# Substitutions in a minibinder against a FecR domain protein

The target was a FecR protein domain-containing protein from Rhodospirillaceae.

Target sequence: MRRLGFQVCAALALGLASVSGAGHAQEPPAIAGQVKTLTGSATLTRAGQSEPITAGMNLLSGDQLATAADASLGVTLRDDTTLSLGPNARLTLDSFVFDPAADKLGLAARLHRGTFAVLTGQIARLAPDRTKFTTPSANIGIRGTKFVVKVEGDE

Starting binder sequence: SNHTFVYLVRSKEKNPDREEVMRDFVALMRFLNAEIARLEAAGVESREAHRQAPEASIEWFANYTGGKRTIRAGEYTHGDVAAQ

Computed backbone of the complex, before any changes:
């Protein structure tokens, strides 16, 4: 269940205890990216909860994406990194940090199985050594902009 | 088996259209998955099908893009890969 940034604190202003708790619970997580396209079925898992993916859905750090046998899923991250997942794919977005003014840059993703297409974005251009795509058998270092990965996984 | 195949892609275009590149990559992924399935249905053992399909994809992709994009595939069981 997703927590929204506007909590209705006024309804229980009796006792005023809700004021001290609202600041921590009400800051929304930073959005990493968005689902752009989907053919077939795909699932997002977040904090142990799974839901069907739809176009326009927001992505956060820690999200896991999974595609069914007939699926193709396209995603764009806030730094313009563009990912596509082929059939029977599983990906975890371990972290995404994009605040170049504060020199906070990072992208880490695990490619567990299936096929993936990657067009790298600003993080890879600005800080290639802070971009990591890993599979069970390889760490993919970024020096360019375009690649496709096939992972022979057992999941 | 823990195998990773990476297709390092070079476009002849100076500033390729990112949407066109991604469509070509989706077509490549579709070809890969279909070729593995075809080989397995023809009786090729699954490990061998997964080995053959990447090699077939290099020629296929060059033809599909009219030579606009070329790929080099590498197989990795334990290692680091530099994407281009």
């Amino acid at each position: 269940m997703r927590r929204l940034g506007f909590q209705v604190c006024a309804a229980l202003a009796l006792g005023l205890a809700s004021v001290s708790g609202a600041g921590h619970a009400q800051e929304p997580p930073a959005i990493a990216g968005q689902v752009k396209t989907l053919t077939g079925s795909a699932t997002l898992t977040r904090a142990g909860q799974s839901e069907p993916i739809t176009a326009g859905m927001n992505l956060l750090s820690g999200d896991q994406l999974a595609t069914a046998a007939d699926a193709s899923l396209g995603v764009t991250l806030r730094d313009d990194t563009t990912l596509s997942l082929g059939p029977n794919a599983r990906l975890t977005l371990d972290s995404f940090v994009f605040d170049p003014a504060a020199d906070k840059l990072g992208l880490a993703a695990r490619l567990h199985r299936g096929t993936f297409a990657v067009l790298t974005g600003q993080i890879a251009r600005l800080a290639p050594d802070r971009t990591k795509f890993t599979t069970p058998s390889a760490n993919i270092g970024i020096r360019g902009t375009k690649f496709v990965v096939k992972v022979e996984g057992d999941e | 088996s823990n195998h990773t195949f990476v297709y390092l892609v070079r476009s002849k275009e100076k500033n390729p259209d990112r949407e066109e590149v991604m469509r070509d990559f989706v077509a490549l992924m579709r070809f890969l998955n279909a070729e593995i399935a075809r080989l397995e249905a023809a009786g090729v053992e699954s490990r061998e099908a997964h080995r053959q399909a990447p090699e077939a994809s290099i020629e296929w992709f060059a033809n599909y893009t009219g030579g606009k994009r070329t790929i080099r595939a590498g197989e990795y069981t334990h290692g680091d890969v530099a994407a281009q």

Every structure and binding outcome here was predicted by computation rather than measured.

## Step 1: T4→Q

We begin on the binder's first strand, where T4 hydrogen-bonded to the target's T135 and S137 and rested against T135 and A138. With T4→Q, expected affinity stayed about the same. Glutamine kept both hydrogen bonds and traded the target's A138 for V151, which may explain why it was tolerated here. The substitution was not kept.

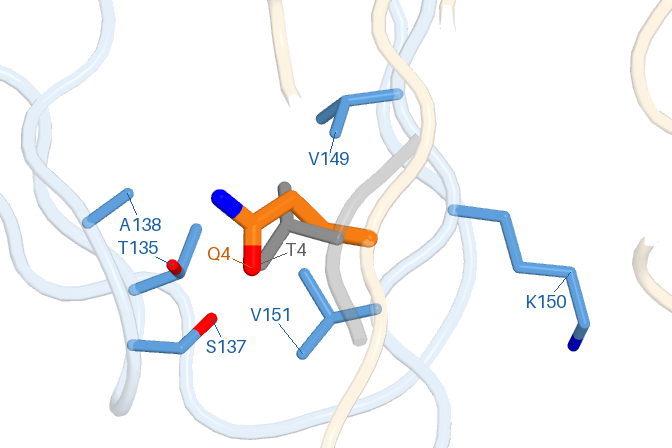
T4→Q, with the old side chain in gray, the new one in orange, and target residues including T135, S137 and V151 in blue. Each close-up shows one of several predicted models, with close polar atoms joined by dashes; some don't hold up in repeat predictions, and the text doesn't count them.

## Step 2: F5→E and V81→N

Next came a pair. The binder's F5 lay against the target's K150 and paired with its backbone, while V81, in the binder's tail loop, made a backbone hydrogen bond to target G141. The variant was expected to be neither a stronger nor a weaker binder, and was set aside. E5 retained only the backbone bond, forming no salt bridge despite the nearby lysine, and N81 merely grazed target N139.

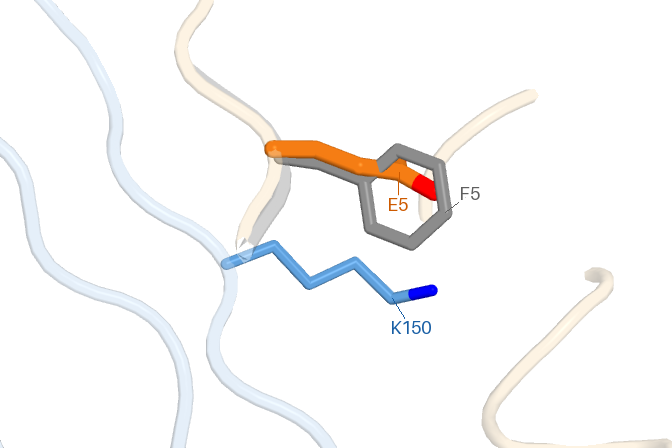
F5→E beside the target's K150.

## Step 3: M22→L

Now to the binder's first helix, where M22 nestled among the target's T82, A117 and L119. M22→L was expected to reduce affinity sharply. Leucine reached only T82. Both side chains are hydrophobic, so the likely issue was shape: the longer, unbranched methionine could span a patch that leucine could not.

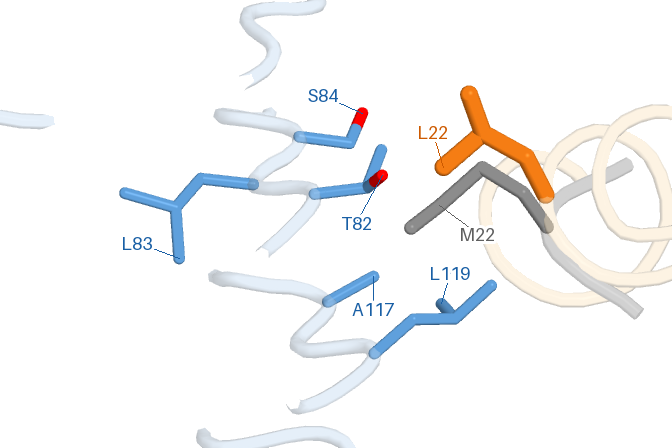
M22→L with the target's T82, A117 and L119.

## Step 4: H50→T

On the binder's second helix, H50 leaned against the target's E152. With threonine there, the design was expected to be a weaker binder. T50 touched both K150 and E152 of the target, so its own contacts did not explain the result. Farther away, binder G79 lost its backbone bond to target S137.

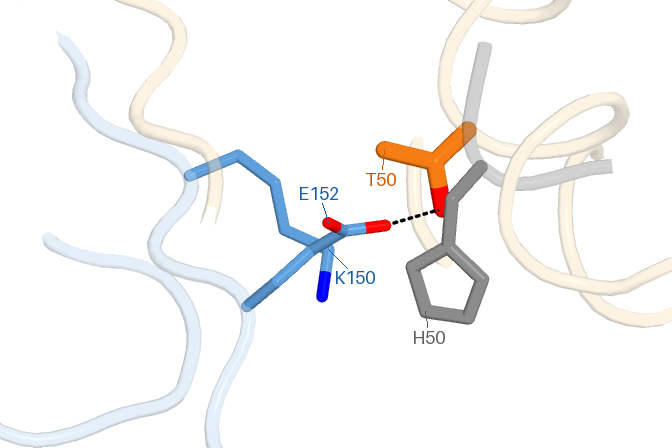
H50→T near the target's K150 and E152.

## Step 5: M29→Q

Back on the first helix, binder M29 covered the target's S84, T115, F116 and A117. M29→Q, a polar replacement of similar size, was expected to reduce affinity. Glutamine hydrogen-bonded to S84 and T115 but stayed snug only against S84. Presumably the new bonds did not repay the lost packing and the cost of stripping water from an amide.

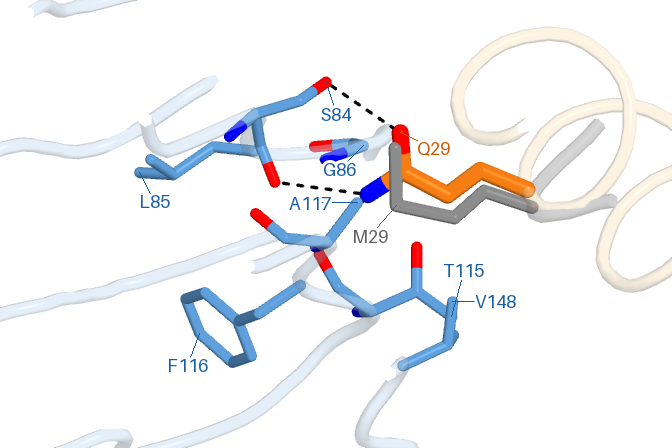
M29→Q among the target's S84, T115, F116 and A117.

## Step 6: G79→W

What about going from the smallest residue to the largest? G79, in the binder's tail, shared a backbone hydrogen bond with the target's S137. G79→W gave what was expected to be a weaker binder. Tryptophan preserved that bond and added contacts with target A138 and N139, but binder H3 and L28 lost their packing against target E152 and V148. Making room for the ring may have disturbed the fit elsewhere.

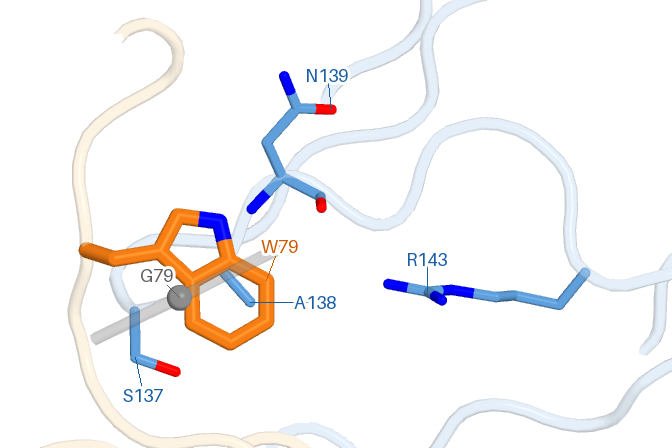
G79→W alongside the target's S137, A138 and N139.

## Step 7: F25→L

The starting sequence was still the best design so far. Its F25, on the first helix, spread across the target's A117, L119, K146, F147 and V148. F25→L was expected to enhance affinity, and it was carried forward.

Notice that leucine touched less of the target, just K146 and V148, while binder M29 shifted from target A117 toward L85. One reading is that the aromatic ring had crowded this spot, and a smaller hydrophobic group let the helix settle.

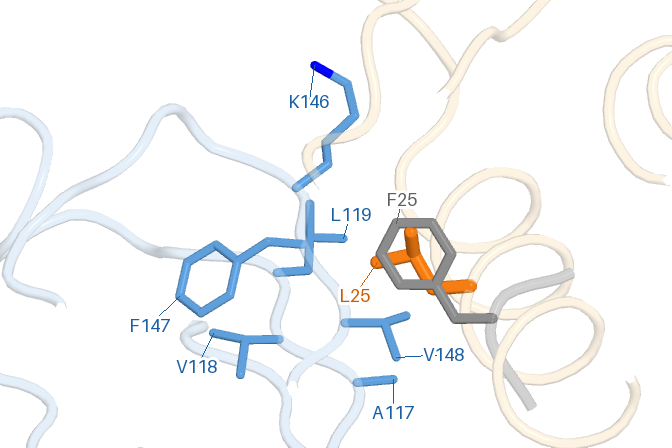
F25→L facing the target's A117, L119, K146 and V148.

## Step 8: R18→H and M22→I

On the same helix, binder R18 hydrogen-bonded to the backbone of the target's D80 and T120 and lay along L119, while binder M22 met target T82, A117 and L119. Together, the substitutions were expected to reduce affinity. Histidine kept only the L119 contact, and isoleucine let go of A117. Shorter reach was a plausible cause at either position, though this step could not separate the two.

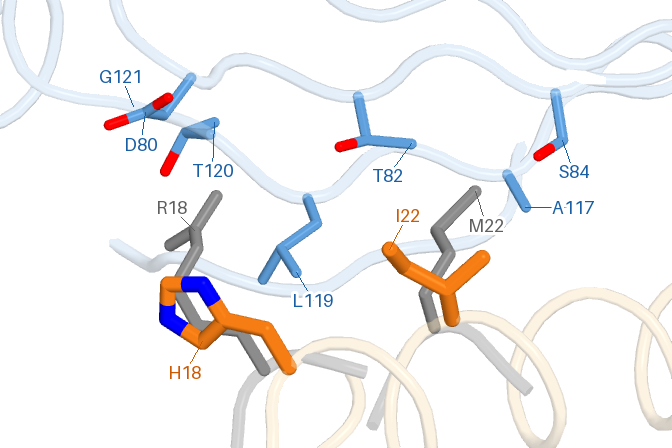
R18→H and M22→I with the target's D80, T82, A117, L119 and T120.

## Step 9: V6→I

V6, on the binder's first strand, sat against the target's I140. No real change in affinity was expected from V6→I. Isoleucine met the same partner, suggesting room for an extra carbon but little reward for it. Valine stayed.

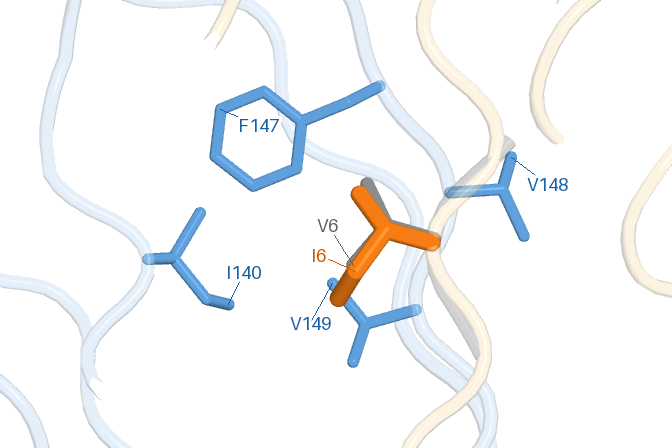
V6→I near the target's I140, F147 and V149.

## Step 10: V9→F and S11→A

Farther along that strand, V9 both touched the target's K146 and paired with its backbone, and binder S11 just brushed the same lysine. This variant was expected to be a weaker binder. F9 preserved valine's interactions, and A11 had no lasting partner. Elsewhere, binder L8 lost target R143 and binder M29 changed partners, so the cost may have been indirect. Neither substitution could be singled out.

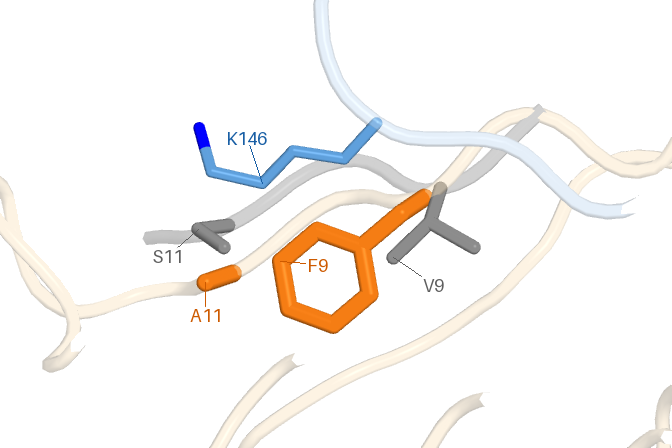
V9→F and S11→A around the target's K146.

## Step 11: A82→D

In the binder's tail, A82 made only glancing contact with the target's R143. The A82→D design was expected to be a stronger binder and became the best design so far, now carrying L25 and D82.

Aspartate also only skimmed R143, but binder V81 gained a backbone bond to target G141, and binder F5 reached target E152. Attraction between the acid and the arginine might have steadied the tail, although no salt bridge appeared.

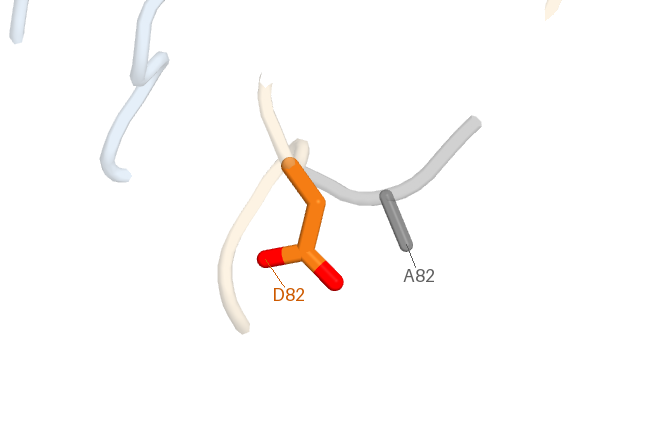
A82→D, with the earlier binder superimposed on the new pose and no target residue near enough to show.

## Step 12: T4→Q

In this background, binder T4 hydrogen-bonded to the target's T135 and S137, touched T135 and A138, and also bonded to S137 through its backbone. This time, T4→Q was expected to reduce affinity. Glutamine held only T135, and binder G79 and D80 lost their bonds to target N139. Recall that glutamine had kept S137 in step 1; losing it here may account for the difference.

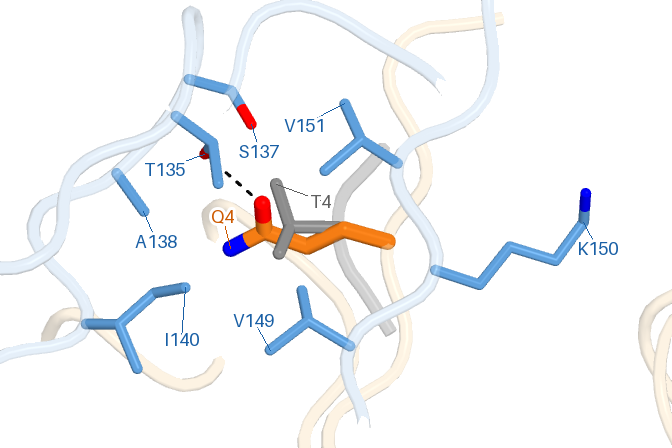
T4→Q with the target's T135, S137 and A138.

## Step 13: H50→T

By now the binder's H50 rested against both K150 and E152 of the target. Here H50→T was expected to produce a far weaker binder. The whole binder adopted a different pose, with T50 against target T145 instead. Histidine may have helped hold the original orientation in this sequence.

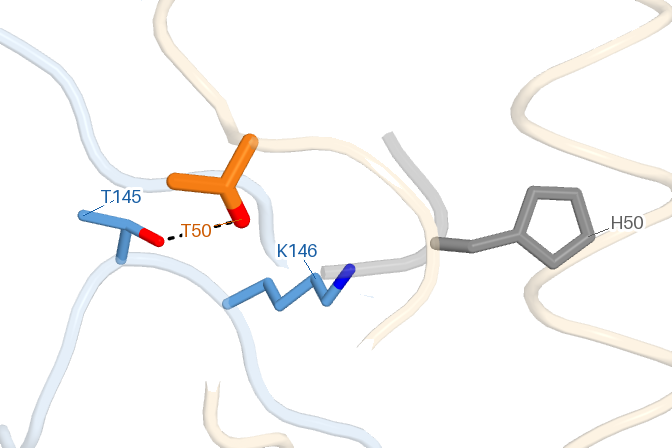
H50→T by the target's T145 and K146, with the earlier binder superimposed on the new pose.

## Step 14: Q84→K

At the binder's C-terminus, Q84 lightly brushed the target's R143 and G144. Q84→K left expected affinity essentially unchanged and was not adopted. Lysine found no consistent partner, suggesting that this position contributed little.

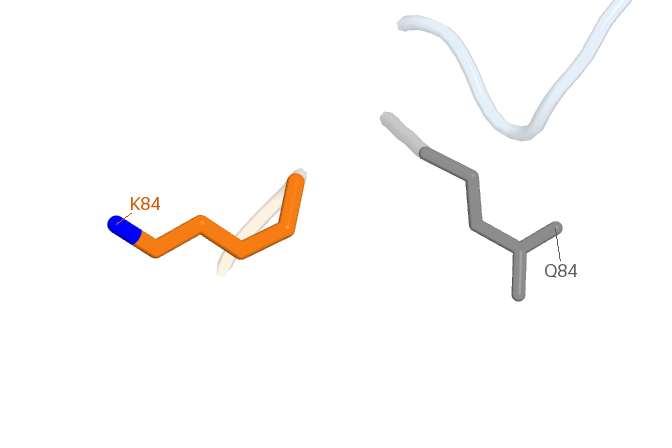
Q84→K, with the earlier binder overlaid on the new pose and no target residue close enough to draw.

## Step 15: L25→F and D80→N

Binder L25 touched the target's K146, and the binder's own D80 hydrogen-bonded to target N139. The two substitutions were expected to reduce affinity greatly. N80 kept its hydrogen bond, and F25 again spread over target A117, L119, K146 and V148, while binder V21 lost K146 and binder V81 lost target G141. Step 7 made the ring a reasonable suspect, but removing the charge at position 80 could also have mattered.

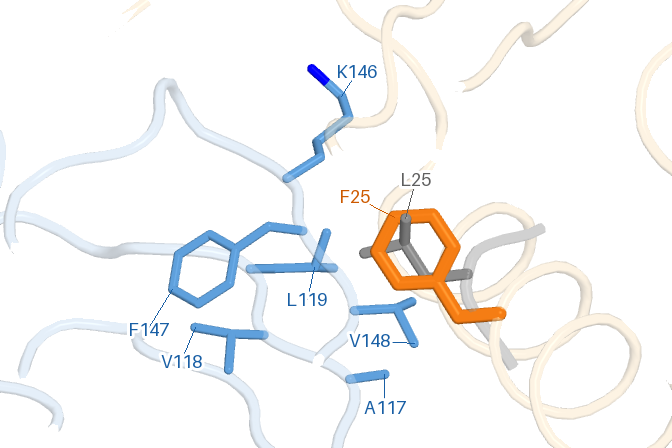
L25→F opposite the target's A117, L119, K146 and V148.

## Step 16: N2→E and R18→K

Binder N2 touched the target's P136 and hydrogen-bonded to S137 and D154, while binder R18 held the backbone of target D80 and T120. A weaker binder was expected from this pair. E2 retained only its backbone bond to S137. K18 stayed against target L119 and formed a salt bridge with D80, but gave up arginine's hydrogen bonds. Positive charge alone may not have replaced them, though the losses at position 2 could equally have been responsible.

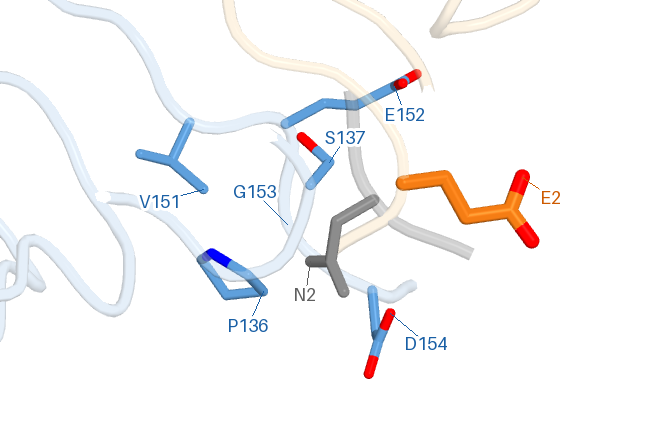
N2→E near the target's P136, S137 and D154.

## Step 17: Y7→L and H50→T

On the binder's first strand, Y7 lay against the target's V148 and paired with its backbone; binder H50 still met target K146's neighbours along the strand, K150 and E152. The combination was expected to enhance affinity, and both substitutions were kept.

L7 retained just the backbone bond, T50 kept both of histidine's partners, and binder M29 gained target S84 and A117. Compare step 13, where H50→T alone, in the same parent, fared far worse. Y7→L evidently made the difference when threonine was present, perhaps because a smaller side chain let the helices sit better. It was never tried alone.

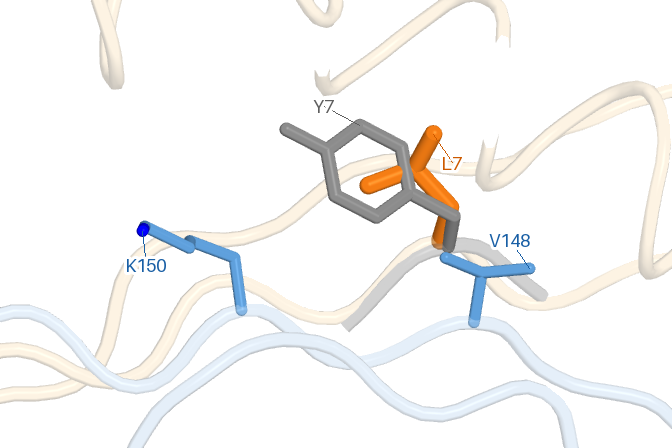
Y7→L beside the target's V148 and K150.

## The design with Y7→L, F25→L, H50→T and A82→D

That brings us to the best design overall, which was expected to be a far stronger binder than the starting one.

Final sequence: SNHTFVLLVRSKEKNPDREEVMRDLVALMRFLNAEIARLEAAGVESREATRQAPEASIEWFANYTGGKRTIRAGEYTHGDVDAQ

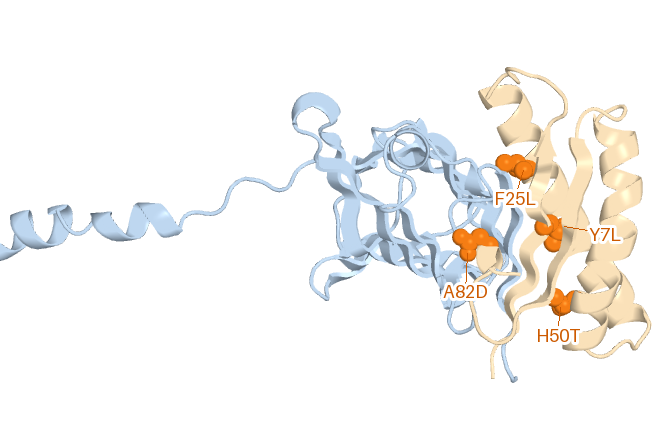
The whole final complex, with the target in pale blue, the binder in pale orange and the side chains that differ from the start as orange spheres.

So what did this target want? The predictions favored a binder strand paired with the target's K146 to E152 through the backbones of positions 3, 5, 7 and 9. On that binder strand, they favored threonine at 4, bonding to target T135 and S137, and accepted valine or isoleucine at 6 against target I140. The binder's tail added backbone bonds to target S137 and N139, and did better with aspartate at 82, near target R143.

On the binder's first helix, the predictions favored arginine at 18 to reach the target's backbone, flexible methionines at 22 and 29 to lie across its sheet, and leucine at 25. Threonine at binder position 50 was favored only alongside leucine at 7.

They argued against branched replacements at binder position 22, a polar amide at 29, and bulky rings at 25 and 79, and possibly at 9. At 25 and 79, the side chain that touched more of the target was the one expected to give the weaker binder.